Client: One leucine on a target helix lies against both helices of my 64-residue minibinder. The target is a postulated decoy of host sigma70 or sigmaS.

Target sequence: MSRRQNMERWSGVVTSSIKPVATVVKEVVEETPVKTQTIVSLSDEELEHRRRANQIEFDLRIARSYNSKNDDARSRNLQFALTLSDWTSLMSQPTCLYSGKVFSSRGDSPNSRTMERINPMLGYTPENTIAVTKAANSEKSSLDAFMKGSVILPEVKLKLLRKAAYQIEKQLKIKG

Starting binder: MKKFTEEEVQEVWQELMSYLGAYAAVRNSKGNPEMHKRYKKQFREQKKEFEKSMEKVDKYFSKQ

In silico complex, binder last:
């Protein structure tokens, strides 16, 4: 029951405003329903008010998280070189870069959104920041630890990376 | 004369991950033309850095 209620409230707000802001600012709820319906239909004016309210809520959430992360980075002496536009793009990402899973609206879920520094030795820059799930971030951190120090010789790890890089480029068709 | 240390292996790993991240940023920004253009530019720069790293790796193994 409480899980279903949370999903409904979160889905109603997030779904309406989760679309990429730059491309679908006016995700227009189609037109009013057909005239013969007895269920409540929203007028164009009511639909616009709801759209605006949802947009304001989304903007406030983005602004709060942006300020919070900026403050956190400063307290840790990490570079923070993201504009609000950069942050909005990250917050609008529908799926995790590493796992492809849809982000959960619940803050304590393994599929919750987090902003990851790809190279943890660098700060929050546009090229070093991506949106990933909490679970995928944890698995990537385990790979970072493996590369940093293991019983596996550096040369063997380097051979593995060389082969992985070749296969990745081949599969992604990134090579010019 | 340069041998790869543990730190340098980590750097190669991070360059690979940064390269993939830059690619994904391009893919995920198709709905935002301004950001898409910017990320495509950043991806080209990141590709150059990745290629430099892999050239060093390839050269190291060619001496074997």
């Amino acid at each position: 029951m409480s899980r279903r209620q949370n999903m409904e409230r979160w889905s109603g707000v997030v779904t309406s405003s989760i679309k990429p802001v730059a491309t679908v600012v006016k995700e227009v709820v189609e037109e009013t329903p057909v005239k013969t319906q007895t269920i409540v239909s929203l007028s164009d004016e009511e639909l616009e008010h709801r759209r605006r309210a949802n947009q304001i809520e989304f903007d406030l959430r983005i602004a709060r998280s942006y300020n919070s992360k900026n403050d956190d980075a400063r307290s840790r002496n990490l570079q923070f070189a993201l504009t609000l536009s950069d942050w909005t793009s990250l917050m609008s990402q529908p799926t995790c870069l590493y796992s492809g899973k849809v982000f959960s609206s619940r803050g304590d879920s393994p599929n919750s959104r987090t902003m990851e520094r790809i190279n943890p030795m660098l700060g929050y820059t546009p090229e070093n920041t991506i949106a990933v799930t909490k679970a995928a971030n944890s698995e990537k951190s385990s790979l970072d630890a493996f590369m940093k120090g293991s019983v596996i010789l550096p040369e063997v790890k380097l051979k593995l990376l060389r082969k992985a890089a070749y296969q990745i480029e081949k599969q992604l068709k990134i090579k010019g | 004369m340069k041998k790869f240390t543990e730190e340098e292996v980590q750097e190669v790993w991070q360059e690979l991950m940064s390269y993939l991240g830059a690619y994904a940023a391009v893919r995920n920004s198709k709905g935002n033309p301004e950001m898409h253009k910017r990320y495509k530019k950043q991806f080209r720069e990141q590709k150059k850095e990745f290629e430099k790293s892999m050239e060093k790796v390839d050269k190291y193994f060619s001496k074997q």

Consultant: That is Leu158; residues numbered above 64 always belong to the target. Every structure and effect discussed here is computed, and none rests on a measurement.

Client: Is R38V harmful or helpful to the complex?

Consultant: Harmful, by prediction. Arg38, on binder helix 2, forms a salt bridge with Asp86, whereas the short, uncharged valine finds no lasting partner. Losing that charge pair probably contributes, and the starting design stays.

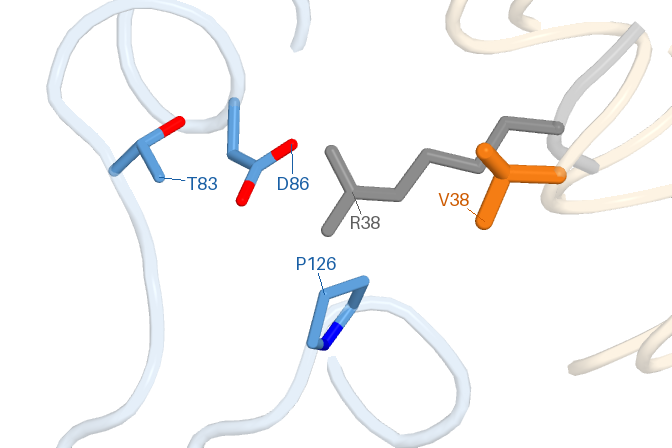
R38V near target Thr83, Asp86 and Pro126, with the old side chain gray, the new one orange and target residues blue. Dashes in these pictures mark polar contacts in a single prediction; the text follows the consensus of the predictions, so the two can differ.

Client: What is the expected effect of E6W/K47R?

Consultant: It is expected to diminish binding. On helix 1, Trp6 spreads over Ser150, Ile152, Leu153, Pro154 and Lys157 but gives up glutamate's salt bridge to Lys157. Arg47, on helix 2, only grazes Ile174. Broader contact does not pay here, though neither substitution can be blamed alone.

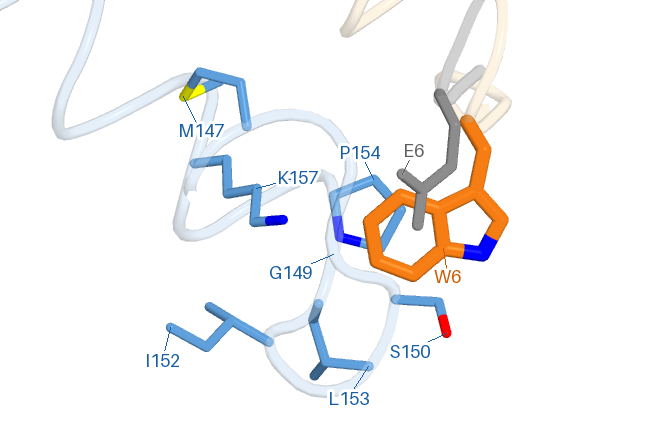
E6W beside target Ser150, Ile152, Leu153, Pro154 and Lys157.

Client: Describe the change in predicted affinity from Y39T/Q64R.

Consultant: Predicted affinity holds steady, and the pair is not kept. Position 39 on helix 2 skims the target with either side chain, and terminal residue 64 has no stable partner before or after.

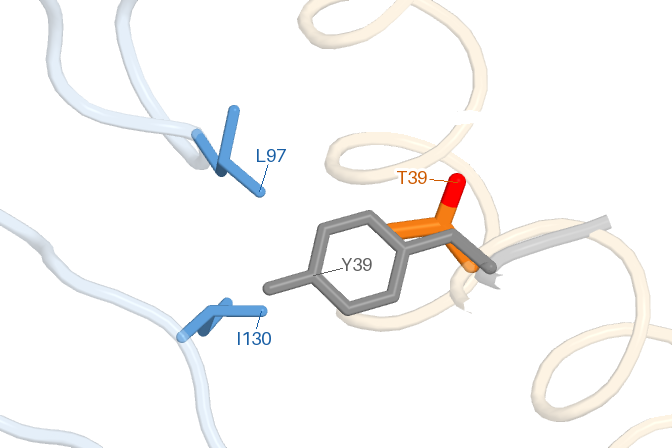
Y39T near target Leu97 and Ile130, with the old binder overlaid on the new pose.

Client: Does the F50Y candidate lose or gain affinity?

Consultant: It gains predicted affinity and becomes the best design so far. Phe50, on helix 2, rests against Ala165 and Glu169. Tyrosine keeps the ring and adds a hydroxyl, hydrogen bonding to Glu169 as binder Tyr19 lets go of it. Binder Asp58 also bonds to Tyr166. A ring with a polar tip seems to suit this partly charged surface.

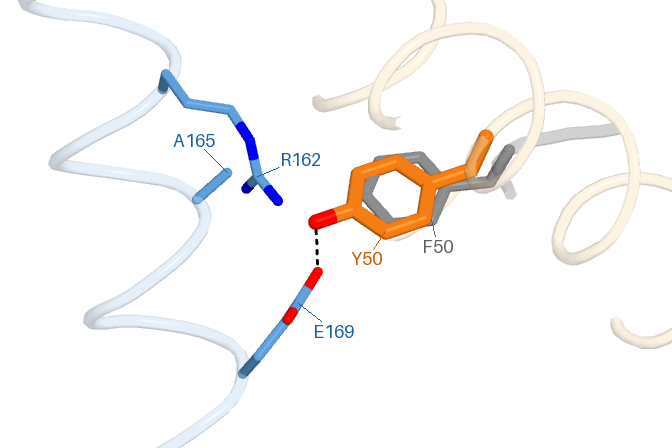
F50Y beside target Arg162, Ala165 and Glu169.

Client: Does T5Y/W13I harm or help?

Consultant: It is predicted to do great harm, and is dropped. Trp13, on helix 1, lies against Leu143, Met147 and Leu161 and hydrogen bonds to Asp144, while loop residue Thr5 just brushes Pro154. The candidate cannot be placed reliably on the target, so there are no new contacts to interpret or to separate the substitutions.

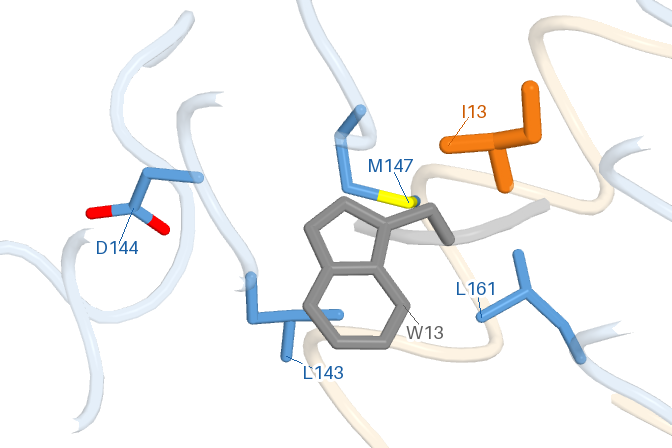
W13I with target Leu143, Asp144, Met147 and Leu161.

Client: In short, what should V57I do to binding?

Consultant: It is expected to weaken it, so valine stays. Both side chains reach Leu158 and Arg162 from helix 2, but neighboring Asp58 loses its bond to Tyr166. The extra carbon may disturb a snug fit.

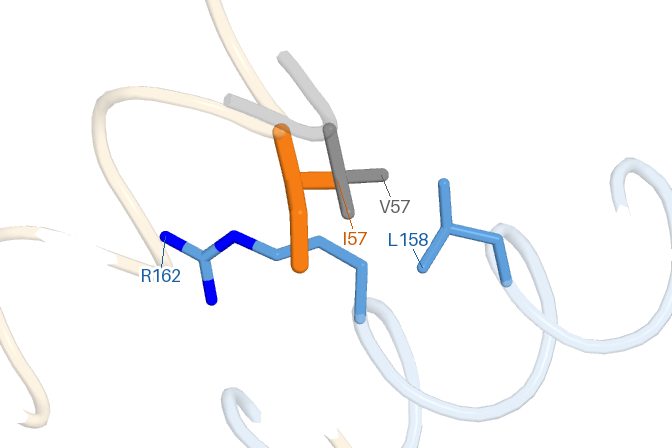
V57I against target Leu158 and Arg162.

Client: How does predicted affinity change with W13G?

Consultant: Predicted affinity rises, and Gly13 is carried forward. Glycine gives up tryptophan's packing and its bond to Asp144, hardly reaching Met147 and Leu161. The binder shifts, however, bringing its Val9 against Lys157, Met17 against Leu143 and Ala24 against Tyr98, while Glu6 loses its salt bridge. Removing the side chain may let helix 1 settle in a way that neither tryptophan nor isoleucine allows.

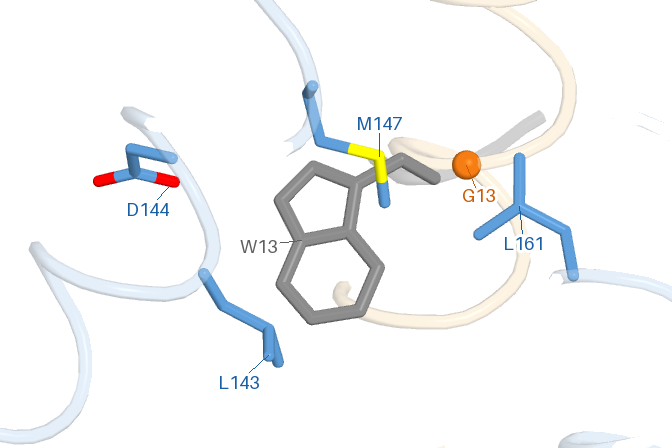
W13G with target Leu143, Asp144, Met147 and Leu161.

Client: Does Q10E gain or lose against the best design so far?

Consultant: Neither, by prediction, so it is not adopted. On helix 1, Glu10 keeps glutamine's contact with Met147 and adds Lys148. Binder Glu34 also pairs with target Arg9, without evident benefit.

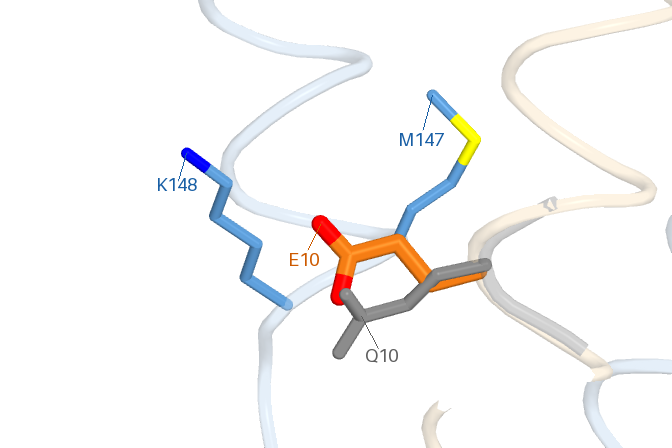
Q10E beside target Met147 and Lys148.

Client: Is E6Q/Q10L helpful or harmful?

Consultant: Harmful, as modelled. Position 6 still meets Pro154, and Leu10 touches Lys148 as well as Met147. The contacts do not explain the decline.

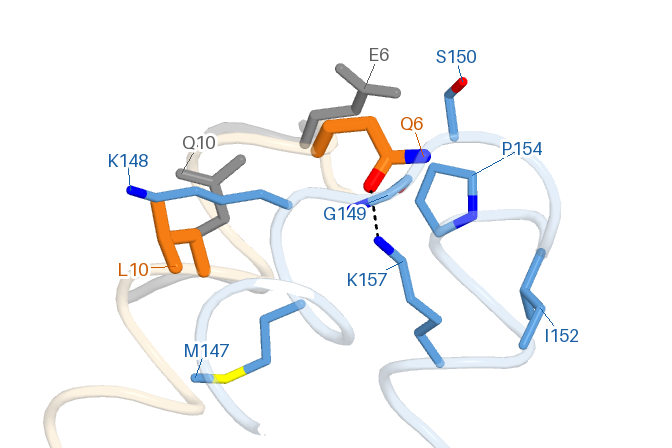
E6Q/Q10L near target Met147, Lys148, Pro154 and Lys157.

Client: What effect is expected from V9I?

Consultant: Weaker binding is expected. Isoleucine meets the same Pro154, Lys157 and Leu158 as valine, but Glu6, a turn away on helix 1, leaves Pro154. As at position 57, there may be little spare room beside Leu158.

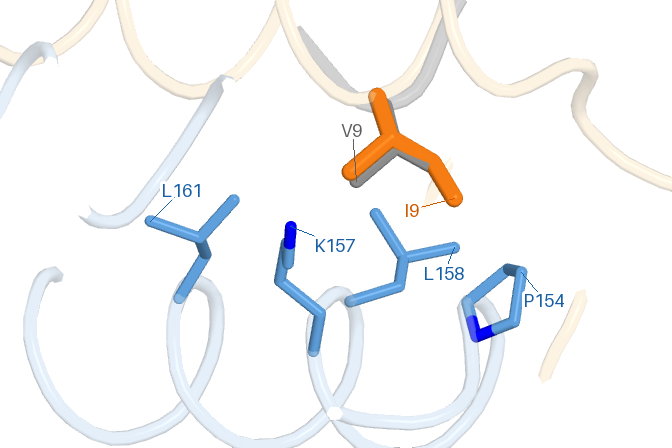
V9I against target Pro154, Lys157, Leu158 and Leu161.

Client: Describe what F61E does to predicted affinity.

Consultant: Predicted affinity falls. Phe61, near the end of helix 2, covers Glu155, Leu158 and Lys159. Glutamate makes only glancing contact, despite the positive Lys159 and Arg162 nearby. This suggests the patch rewards nonpolar coverage more than an opposite charge.

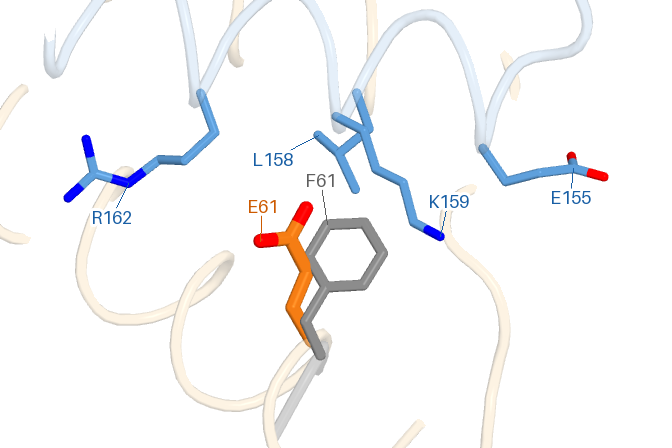
F61E near target Glu155, Leu158, Lys159 and Arg162.

Client: Is affinity lost or gained with M17F?

Consultant: Neither is predicted, and methionine stays. From helix 1, phenylalanine retains Leu143 and Met147 but drops Lys140, while binder Gln10 gains a bond to the Met147 backbone. Either hydrophobic shape appears acceptable.

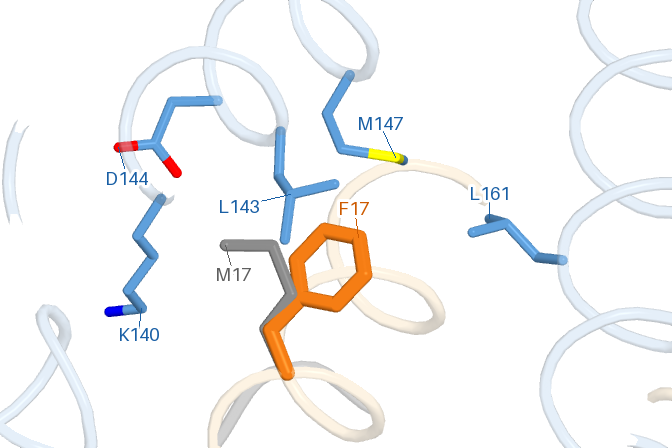
M17F beside target Lys140, Leu143 and Met147.

Client: Would V12I/L20I help or harm the complex?

Consultant: The prediction is harm. Both sit on helix 1 and keep their partners, Leu158 for position 12 and Ile168 for position 20. Side-chain shape may matter, but the contacts reveal no cause.

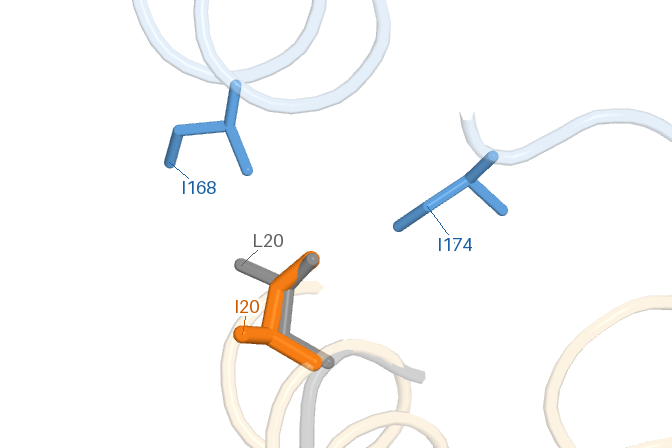
L20I near target Ile168 and Ile174.

Client: Briefly, how should R38Q/Y50R affect binding?

Consultant: It is expected to diminish binding. Gln38 stays against Pro126 and Glu127 but loses the salt bridge to Asp86. Arg50 forms one with Glu169, at the price of tyrosine's hydrogen bond and its packing against Ala165 and Glu169. Either change could be responsible.

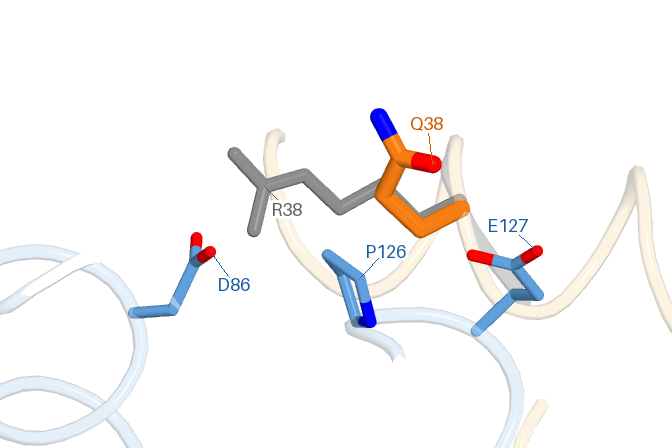
R38Q beside target Asp86, Pro126 and Glu127.

Client: What happens to predicted affinity with A25I/Q46L?

Consultant: Predicted affinity falls. On helix 1, Ile25 presses into Leu97, Tyr98, Ile118 and Ile130, a patch alanine scarcely reaches, while position 46 on helix 2 remains marginal. Binder Ala24, Tyr39 and Gln42 all lose contacts, so the pair may unsettle its surroundings.

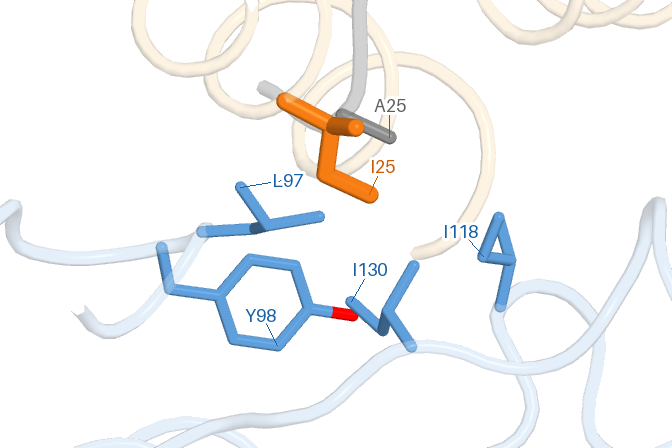
A25I among target Leu97, Tyr98, Ile118 and Ile130.

Client: Does the Q10E/M35R candidate lose or gain affinity?

Consultant: It gains predicted affinity, and both substitutions are kept. Met35, on helix 2, hardly engages the target, whereas arginine lies along Leu90 and hydrogen bonds to Ser89 and Gln93. Glu10 again adds Lys148, and binder Arg38 loses its bridge to Asp86. Since Q10E alone is neutral on the same design, arginine's long reach and hydrogen bond donors probably make the difference.

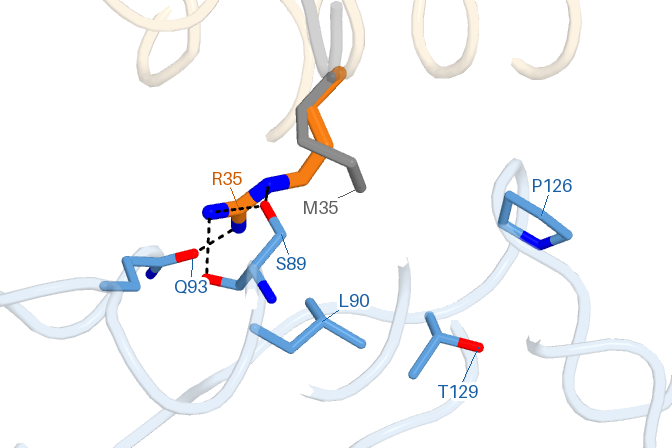
M35R with target Ser89, Leu90, Gln93, Pro126 and Thr129.

Client: Is E6Q by itself harmful or helpful?

Consultant: Roughly neutral in the prediction, so Glu6 stays. Glutamine trades contact with Pro154 for hydrogen bonds to Lys157 and the Met147 backbone. That casts suspicion on Q10L in the earlier pair, although the surrounding design has changed.

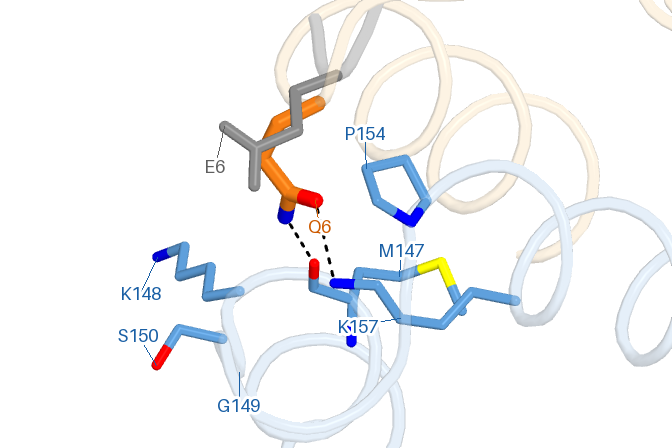
E6Q near target Met147, Pro154 and Lys157.

Client: What is the expected effect of Q14I/E51R?

Consultant: It is expected to enhance binding, giving a new best design so far. On helix 1, Ile14 keeps Pro120 and adds Met121, both nonpolar partners. On helix 2, Arg51 keeps contact with Gly176 and adds a hydrogen bond to its backbone, which glutamate cannot ordinarily donate. Either or both may account for the gain.

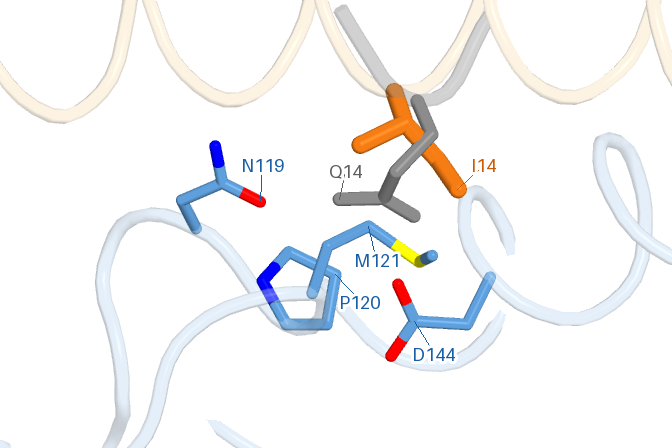
Q14I beside target Asn119, Pro120, Met121 and Asp144.

Client: Describe the change in predicted affinity from V57A/F61Y.

Consultant: Predicted affinity falls. Ala57 still touches Leu158 and Arg162, and Tyr61 keeps the ring's packing while bonding to the backbones of Glu155 and Lys159. However, binder Tyr60 loses its hold on Glu155, and Glu10 leaves Met147. Those losses, or alanine's smaller surface, may outweigh the new bonds.

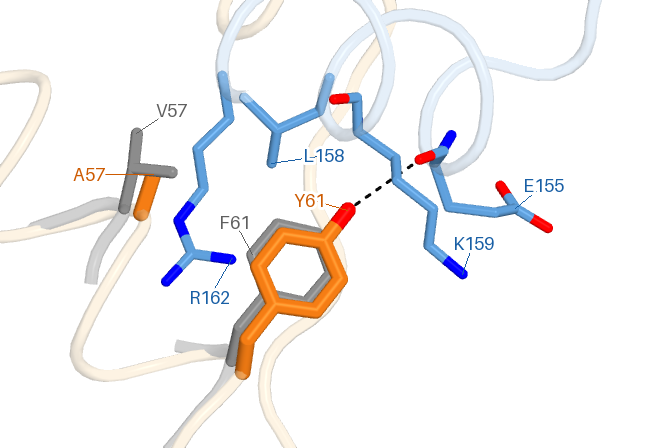
V57A/F61Y with target Glu155, Leu158, Lys159 and Arg162.

Client: Which design is best overall?

Consultant: The one carrying Q10E/W13G/Q14I/M35R/F50Y/E51R. It is predicted to be far better than the start, with a confidently modelled interface.

Its sequence: MKKFTEEEVEEVGIELMSYLGAYAAVRNSKGNPERHKRYKKQFREQKKEYRKSMEKVDKYFSKQ

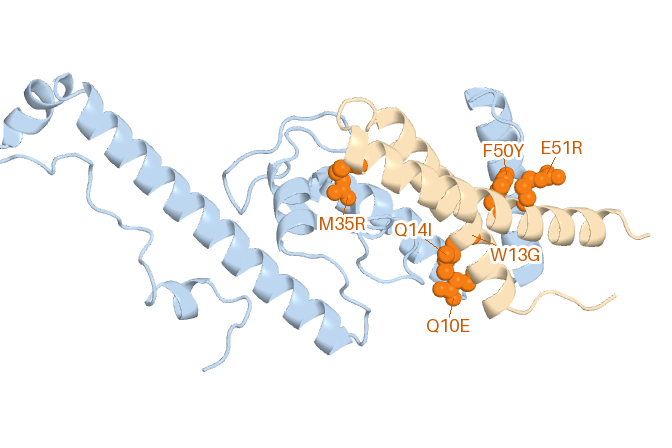
The final complex, with the target pale blue, the binder pale orange and side chains that differ from the start as orange spheres.

Client: What does this target want from a binder?

Consultant: The predictions favor closely fitted nonpolar packing around Leu158, supplied by binder Phe4, Val9, Val12, Val57, Tyr60 and Phe61. Binder Leu16, Leu20 and Tyr23 extend it along the same target helix, and position 17 accepts methionine or phenylalanine against Leu143. At position 13, glycine is preferred to tryptophan, apparently because the binder can reseat itself.

Around that core, they favor tyrosine at 50 to bond with Glu169, and arginine at 35, which in the final model bonds to the backbones of Pro126 and Thr129. Nonpolar Ile14 and basic Arg51 are favored as a pair. Glu10 ends up in a salt bridge with Lys148, though it shows no benefit alone.

They argue against enlarging Val9 or Val57 to isoleucine, replacing the ring at 61 with glutamate, shortening Arg38 to valine and, most strongly, T5Y/W13I. Added contacts alone do not ensure better predicted binding, so weigh each against what the rest of the interface gives up.